The target is thioredoxin peroxidase: MSHTAPDFKAQAVLDQEFVEVSLSKYRGKYVVLFFYPLDFTFVCPTEITAFSDRYKEFADMNTEVLGVSVDSQFSHLAWIQTDRKEGGLGDLAYPLVADLKKEISQAYGVLSPEGIALRGLYIIDKEGVIQASHASSPQ

The starting nanobody, numbered sequentially along its chain rather than by an antibody scheme: DVQLVESGGGVVQPGGSLRLSCVASGYPFRFLIMGWYRQAPGKEREKVAHILTKDLTSYADSAKGRFTISRDESKNTVYLQMNSLRPEDTAAYYCRAAPLFSSDVYWGQGTLVTVSS

The two are predicted to dock like this:
């Protein structure tokens, strides 16, 4: 089963700077897109930092990584500026996308009734088609 | 925990071919970055190749054009086809599994490849 990943354009944080990202700008590359509930929780930080610590493995395969939560870009920045020893992420090798309007999480079907994203993982090919997915659906 | 079972090592003459196999279990295979590493006597362990999907592969410079990594989702198996083998390819070869949502990595026991006349 293949279907086009919902496109989006949103603010993100990369290299301590605010940037605008869109999924369609990654055509020609694979994208690993993942969703997590909230910044500054203990639920996902090791998973988020693992993508960064192993980023060379993705880069060697011409693959981009994007992380998404409903937090603002300002929350994302504060989190990457906080040391891992203090519950932060430290600097990351890939963007954290701010889904503040919750439109990305809604389009991917991972927005919970509580207004946060459920955990999800999508492997998106060079044409923007979802090749593999795993999400904790409200279903 | 991911378990890895390797096979296919042996002794071969220069110019020959070998196919290494590694069966993985204990994690959904499609979300494992699978890889082959090698360690020659007196040297550091080095990457040979890794793979996430059939289209997403990466090779060390020493392997490009001679080695092919592939995976079979139905058998939870990753392969390394090694062609045009040279004496400098002599090493212990290790299967590596790295789950996408984890900092953990898992290694096989290693299989010896010896290229000598």
């Amino acid at each position: 089963m293949s279907h086009t990943a919902p496109d989006f354009k949103a603010q993100a944080v990369l290299d301590q700077e605010f940037v605008e990202v869109s999924l369609s700008k990654y055509r020609g590359k694979y994208v690993v897109l993942f969703f997590y509930p909230l910044d500054f929780t203990f639920v996902c930080p090791t998973e988020i930092t693992a993508f960064s610590d192993r980023y060379k493995e993705f880069a060697d395969m011409n693959t981009e990584v994007l992380g998404v939560s409903v937090d603002s870009q300002f929350s994302h920045l504060a989190w990457i500026q906080t040391d891992r020893k203090e519950g932060g992420l430290g600097d990351l090798a890939y963007p954290l996308v701010a889904d503040l309007k919750k439109e990305i999480s809604q389009a991917y079907g991972v927005l919970s009734p509580e207004g946060i994203a459920l955990r999800g993982l999508y492997i998106i090919d060079k044409e923007g088609v979802i090749q593999a997915s795993h999400a904790s659906s409200p279903q | 925990d991911v378990q890895l079972v390797e096979s296919g090592g042996g002794v071969v003459q220069p110019g020959g071919s070998l196919r290494l196999s590694c069966v993985a279990s204990g994690y959904p295979f499609r979300f494992l970055i699978m890889g082959w590493y090698r360690q020659a006597p007196g040297k550091e362990r080095e990457k040979v190749a890794h793979i996430l999907t059939k289209d997403l592969t990466s090779y060390a410079d020493s392997a490009k054009g001679r080695f092919t990594i592939s995976r079979d989702e139905s058998k939870n198996t990753v392969y390394l086809q090694m062609n045009s083998l040279r004496p400098e390819d002599t090493a212990a070869y290790y299967c590596r599994a790295a789950p996408l949502f984890s900092s953990d990595v898992y290694w096989g026991q290693g299989t010896l490849v010896t290229v000598s006349s």

All structures and binding effects here are model predictions, so experiments could show something different.

## Trial 1: Ile33 and Leu100

What happens when the nanobody takes Ile33Phe in CDR1 and Leu100Phe in CDR3?

Result: The modelled interaction gets weaker. Both original side chains pack against the target's Phe58. Phe33 extends to the target's Glu57 and Met61, while Phe100 trades Phe58 for Phe51. Elsewhere, the nanobody's Lys47 loses its salt bridge to the target's Asp60, and His50 its hydrogen bond to the target's Glu57 backbone. The larger rings may push neighbouring residues out of position.

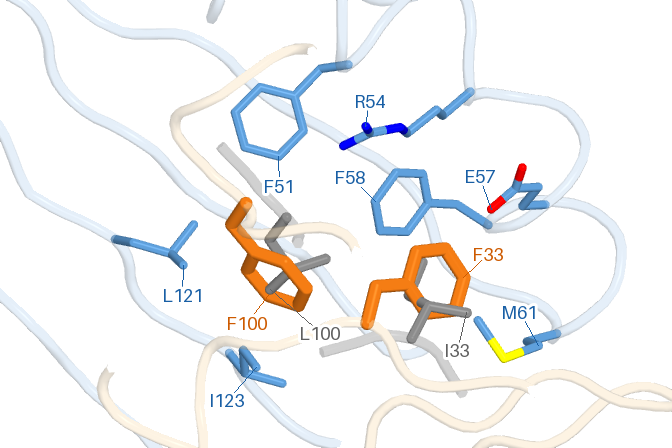
Ile33Phe and Leu100Phe near the target's Phe51, Phe58 and Met61, with old side chains gray, new ones orange and target residues blue. These views use one predicted model apiece and draw its polar contacts as dashes; a bond that most other predictions lack is treated as absent in the text.

## Trial 2: Ile33 and Asp55

How does the starting design respond to Ile33Asn with Asp55Gly in CDR2?

Result: The modelled interaction gets much weaker, and no reliable binding pose emerges. Ile33 normally rests on the target's Phe58, and Asp55 hydrogen-bonds to the target's Tyr30. Polar asparagine is probably a poor partner for that phenyl ring, and glycine has no side chain to make the bond.

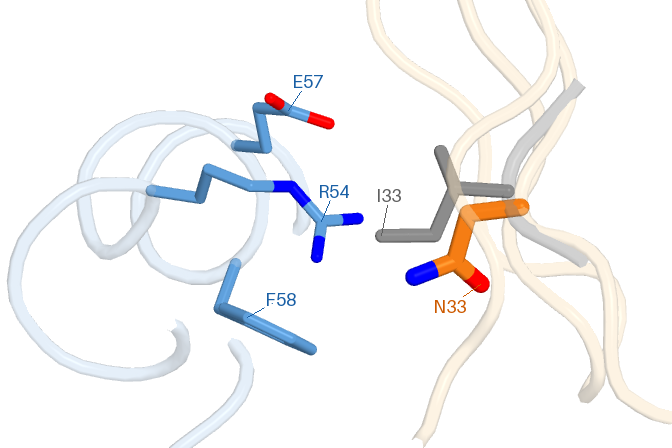
Ile33Asn, laid onto the earlier design's pose, beside the target's Arg54, Glu57 and Phe58.

## Trial 3: Leu56 and Leu100

What if two leucines become aromatic, through Leu56Trp in CDR2 and Leu100Tyr?

Result: The modelled interaction is far weaker, with no dependable placement for the nanobody. Leu56 had packed against the target's Tyr30 and Met61, and Leu100 against its Phe58, Leu121 and Ile123. Both surfaces welcome hydrophobic groups, but these rings may be too bulky.

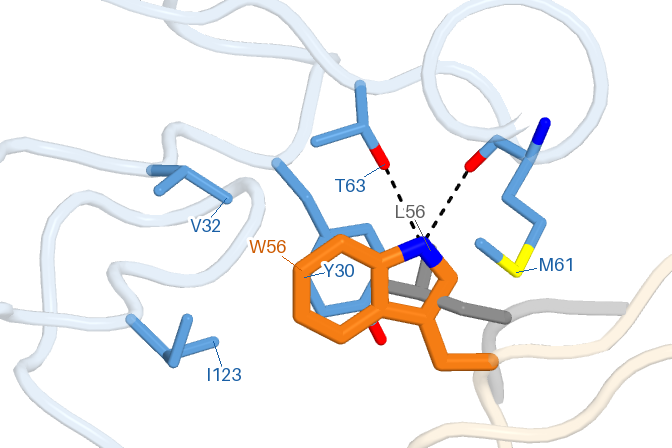
Leu56Trp among the target's Tyr30, Val32, Met61, Thr63 and Ile123.

## Trial 4: Pro99 and Ser103

What do Pro99His and Ser103Arg do in CDR3?

Result: The modelled interaction weakens. His99 keeps proline's backbone hydrogen bond to the target's Arg54. Where serine only grazed the target's Ala50, Arg103 packs on it, hydrogen-bonds to Thr49 and forms a salt bridge with Asp53. However, it also approaches the target's positively charged Arg84, and the nanobody's His50 and Phe101 lose contacts. These costs may outweigh the new bonds.

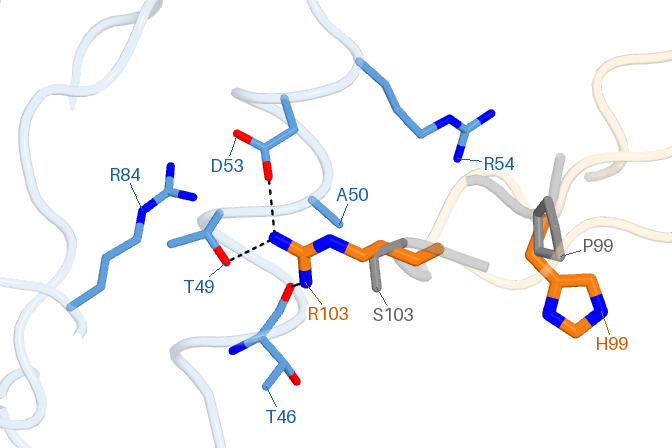
Pro99His and Ser103Arg with the target's Thr49, Asp53, Arg54 and Arg84.

## Trial 5: Leu56 and Pro99

How does Leu56Trp fare alongside Pro99Gln?

Result: The modelled interaction gets much weaker, leaving no trustworthy pose. Both designs containing Trp56 have now gone this way, which suggests limited room beside the target's Tyr30 and Met61. Replacing rigid Pro99 could also loosen the backbone that bonds to the target's Arg54.

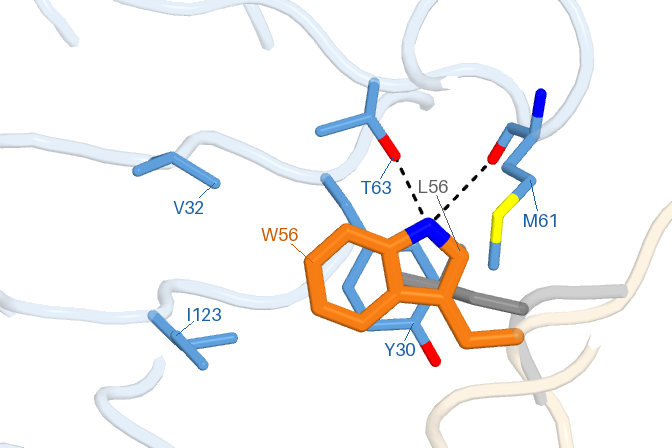
Leu56Trp beside the target's Tyr30, Met61 and Thr63.

## Trial 6: Leu100 and Phe101

What follows from Leu100Asp and Phe101Tyr, side by side in CDR3?

Result: A far weaker modelled interaction, with no convincing pose. The original pair covers a hydrophobic patch that includes the target's Phe34, Phe51, Phe58 and Leu121. Burying aspartate's charge there is probably costly, and tyrosine adds a hydroxyl that needs a partner.

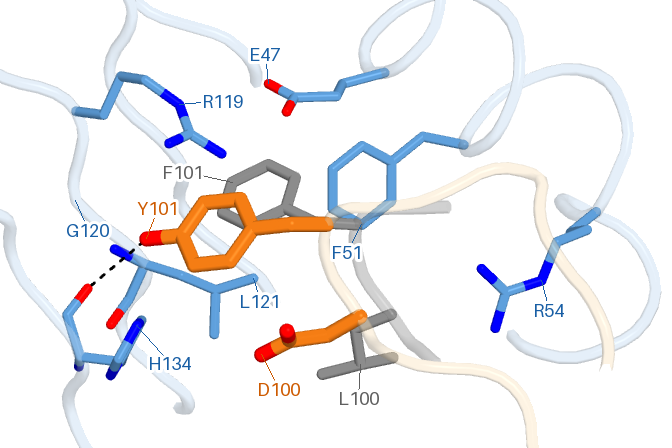
Leu100Asp and Phe101Tyr near the target's Glu47, Phe51, Arg54 and Leu121.

## Trial 7: Thr57, Arg96 and Phe101

What is the effect of Thr57Asn in CDR2 with Arg96Tyr and Phe101Tyr in CDR3?

Result: The modelled interaction gets weaker. Position 57 stays at the fringe. Arg96's salt bridge to the target's Glu57 becomes a hydrogen bond from tyrosine, though its unfavorable closeness to the target's Arg54 disappears. Tyr101 keeps the target's Glu47 and Leu121 but loses Phe34 and Phe51. Either the lost charge pair or the reduced aromatic packing could be responsible.

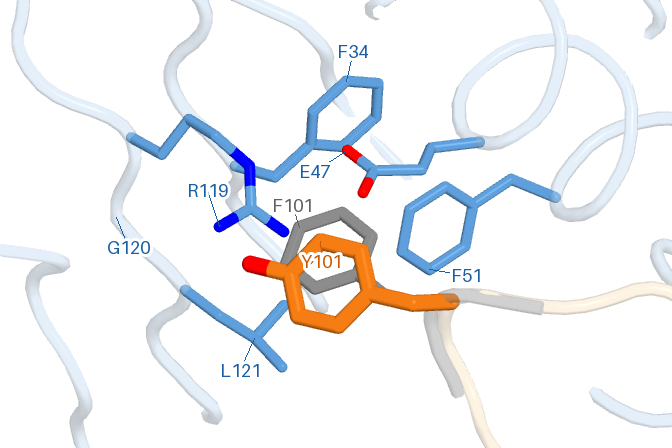
Phe101Tyr with the target's Phe34, Glu47, Phe51 and Leu121.

## Trial 8: Leu100 and Ser102

Where does Leu100Phe lead when paired with Ser102Gly?

Result: The modelled interaction weakens sharply, and the pose becomes uncertain. Ser102 hydrogen-bonds to the target's Arg54 through its backbone. Glycine could do that too, but its flexibility may unsettle the loop just as a larger ring has to fit in Leu100's place.

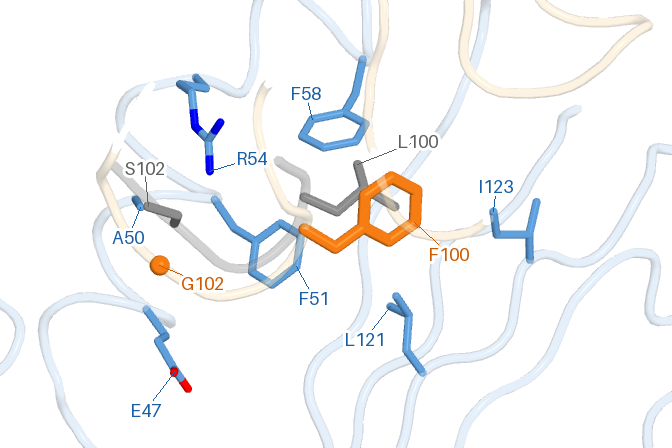
Leu100Phe and Ser102Gly near the target's Phe51, Arg54, Phe58 and Leu121.

## Trial 9: Phe31, Thr57 and Ala98

What about one mutation in each CDR: Phe31Lys, Thr57Phe and Ala98Glu?

Result: The modelled interaction is much weaker, and no credible pose is found. Phe31 had spread across the target's Leu121, Ile123, Ala132, Ser133 and His134, a surface likely ill suited to charged lysine. Thr57 and Ala98 had only brushed the target. Glu98 might attract the target's Arg54 but repel its Glu57.

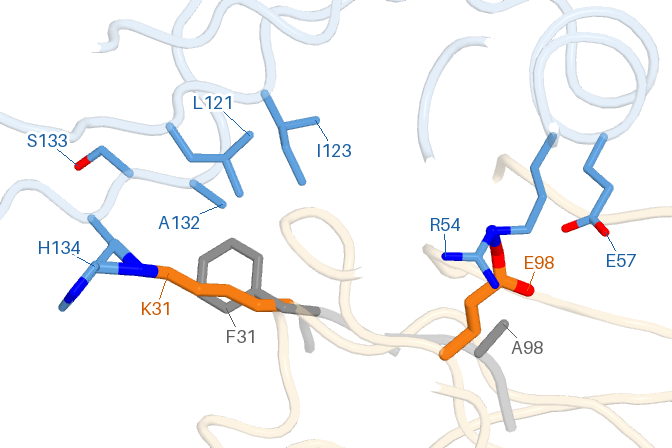
Phe31Lys and Ala98Glu with the target's Arg54, Glu57, Leu121, Ile123 and His134.

## Trial 10: Phe31 and Ala98

What happens with Phe31Trp and Ala98Leu?

Result: The modelled interaction gets stronger, and this design becomes the running best. Leu98 packs against the target's Arg54 and Glu57, which alanine hardly reached; long charged side chains have hydrocarbon stems that leucine can lean on. The nanobody's Ser103 and Asp104 also gain backbone hydrogen bonds to that arginine. Trp31 loses the target's Ile123 and Ala132, so the gain may come from CDR3, although neither mutation is tried alone.

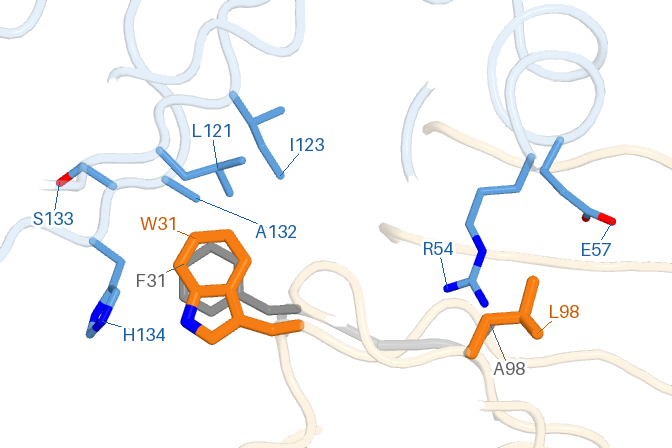
Phe31Trp and Ala98Leu with the target's Arg54, Glu57, Leu121, Ser133 and His134.

## Trial 11: Arg30 and Phe101

With Trp31 and Leu98 carried forward, what do Arg30Ser in CDR1 and Phe101Met do?

Result: The modelled interaction gets far weaker. Position 30 makes only glancing contact before and after. Phe101, which in the running best lies on the target's Leu121 and His134, gives way to a methionine touching Glu47, Phe51 and Leu121. The nanobody's His50 loses its hold on the target's Glu57 and Met61. Flexible methionine may brace the interface less well than a ring, but the contacts don't explain so large a drop.

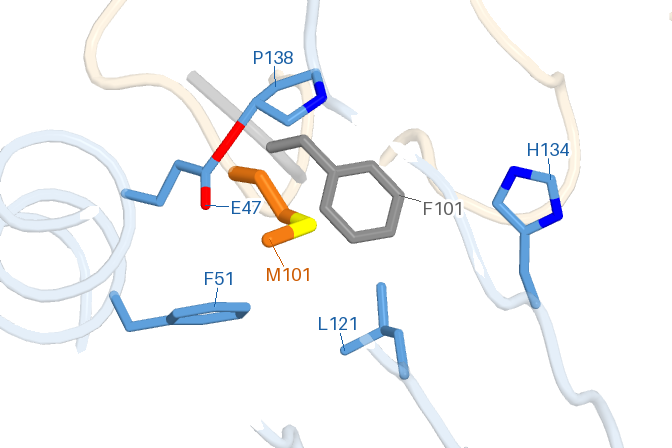
Phe101Met among the target's Glu47, Phe51, Leu121 and His134.

## Trial 12: Trp31, Ile33 and Thr53

How does the running best respond to Trp31Phe and Ile33Leu, plus Thr53Ile in CDR2?

Result: A stronger modelled interaction makes this the new running best. The restored Phe31 recovers the target's Ile123 and Ala132. Leu33 keeps the target's Phe58 and adds Met61. Thr53 had no steady contact, whereas Ile53 packs against the target's Tyr30, Ile123 and Gln131. Together, they plausibly cover the hydrophobic surface more fully.

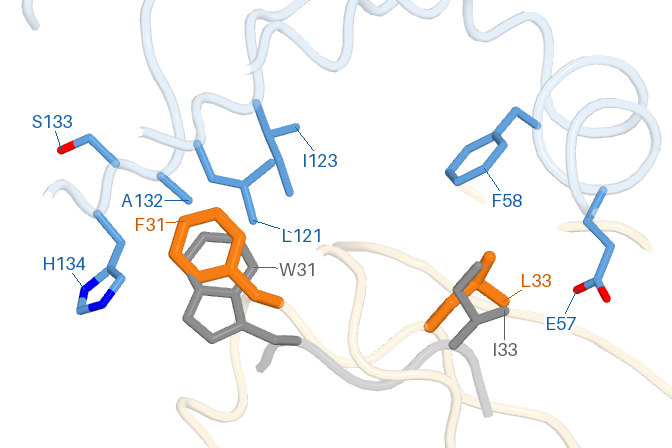
Trp31Phe and Ile33Leu with the target's Phe58, Leu121, Ile123, Ala132 and His134.

## Trial 13: Thr57, Arg96 and Leu100

What comes of adding Thr57Ser, Arg96Ser and Leu100Ser to the running best?

Result: The modelled interaction becomes much weaker, without a well-defined pose. Thr57 is peripheral, but Arg96 supplied the salt bridge to the target's Glu57, and Leu100 nestled among its Phe51, Phe58, Leu121 and Ile123. Small, uncharged serine is unlikely to fill either role.

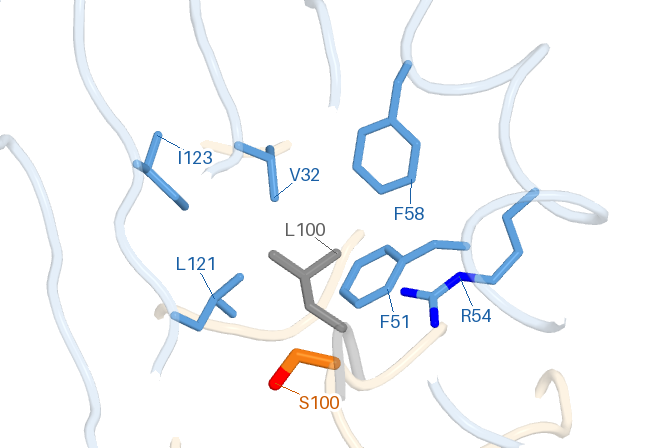
Leu100Ser facing the target's Phe51, Phe58, Leu121 and Ile123.

## Trial 14: Arg30 and Leu56

What if two side chains shrink, through Arg30Ser and Leu56Ala?

Result: The modelled interaction gets stronger, and both mutations join the running best. Ser30 gives up arginine's packing on the target's Ala132, and Ala56 keeps the target's Tyr30 while releasing Met61. Meanwhile, the nanobody's Asp55 gains a hydrogen bond to that tyrosine and a salt bridge to the target's Lys126. A smaller neighbour may let it settle closer. Ser30 also appeared in trial 11, so it is no guarantee of improvement.

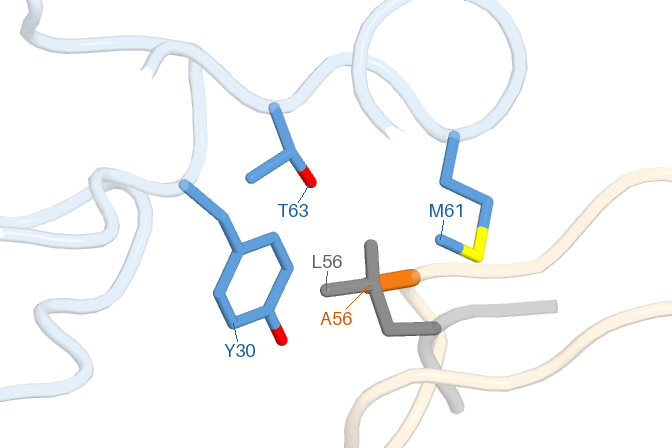
Leu56Ala beside the target's Tyr30, Met61 and Thr63.

## Trial 15: Asp55 and Leu100

How do the conservative mutations Asp55Asn and Leu100Ile compare with the running best?

Result: The modelled interaction is weaker. Neutral Asn55 loses the salt bridge to the target's Lys126, retaining a backbone hydrogen bond with Tyr30. Ile100, branched nearer the backbone, no longer reaches the target's Phe51. The nanobody's Lys54 also loses its hydrogen bond to the target's Gln131, and gains by Lys47 and Ile53 apparently fail to compensate.

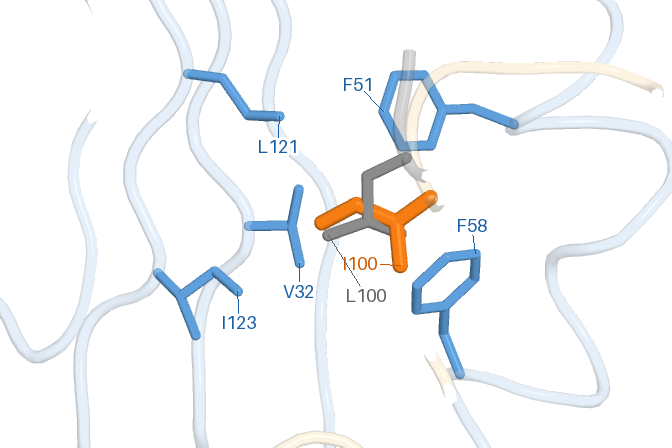
Leu100Ile with the target's Phe51, Phe58, Leu121 and Ile123.

## Trial 16: Asp55 and Leu100

And if Asp55Asn is combined with Leu100Val?

Result: The modelled interaction again gets weaker than that of the running best. Shorter Val100 keeps the target's Phe51, Phe58 and Leu121 but misses Ile123. The Lys126 salt bridge is absent here too, making it a plausible shared cause, though position 100 changes in both trials.

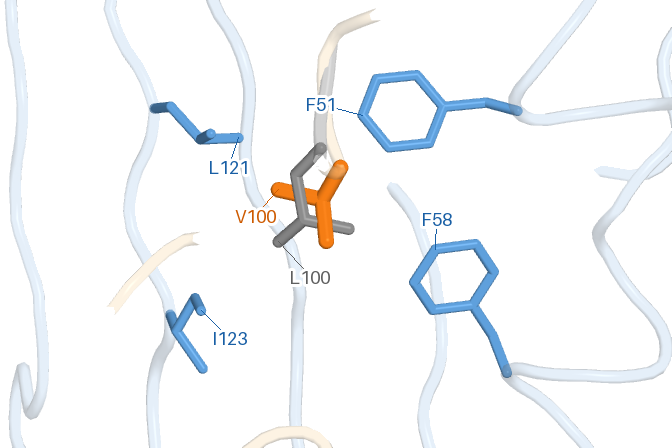
Leu100Val with the target's Phe51, Phe58, Leu121 and Ile123.

## What this target wants

The best design overall comes from trial 14. It carries Arg30Ser, Ile33Leu, Thr53Ile, Leu56Ala and Ala98Leu, with a confidently predicted interface and a far stronger modelled interaction than the starting nanobody.

Its sequence is: DVQLVESGGGVVQPGGSLRLSCVASGYPFSFLLMGWYRQAPGKEREKVAHILIKDATSYADSAKGRFTISRDESKNTVYLQMNSLRPEDTAAYYCRALPLFSSDVYWGQGTLVTVSS

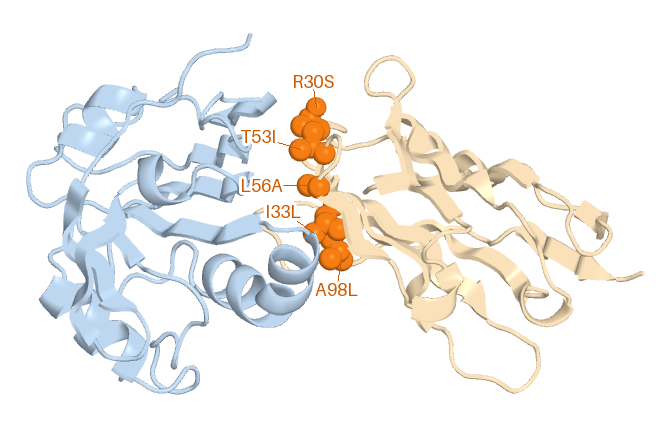
The whole final complex, with the target pale blue, the nanobody pale orange and side chains that differ from the start as orange spheres.

The predictions favor well-fitted hydrophobic side chains over the target's Phe51, Phe58, Met61, Leu121 and Ile123. In the nanobody, that means phenylalanine at 31 and 101 and leucine at 33, 52 and 100. Isoleucine at 53 and a small alanine at 56 suit the target's Tyr30.

Around this core, they favor complementary charges: the nanobody's Asp55 with the target's Lys126, and Arg96 with the target's Glu57. The target's Arg54 is met by the nanobody's Leu98 and by backbone hydrogen bonds from positions 102 to 104.

Since mutations always came in groups, the warnings are inferences. The predictions argue against tryptophan at 56, charged or small polar residues in the hydrophobic core, and removing either salt bridge. Above all, they favor keeping Leu100 and Phe101, as every design that replaced either had a weaker modelled interaction.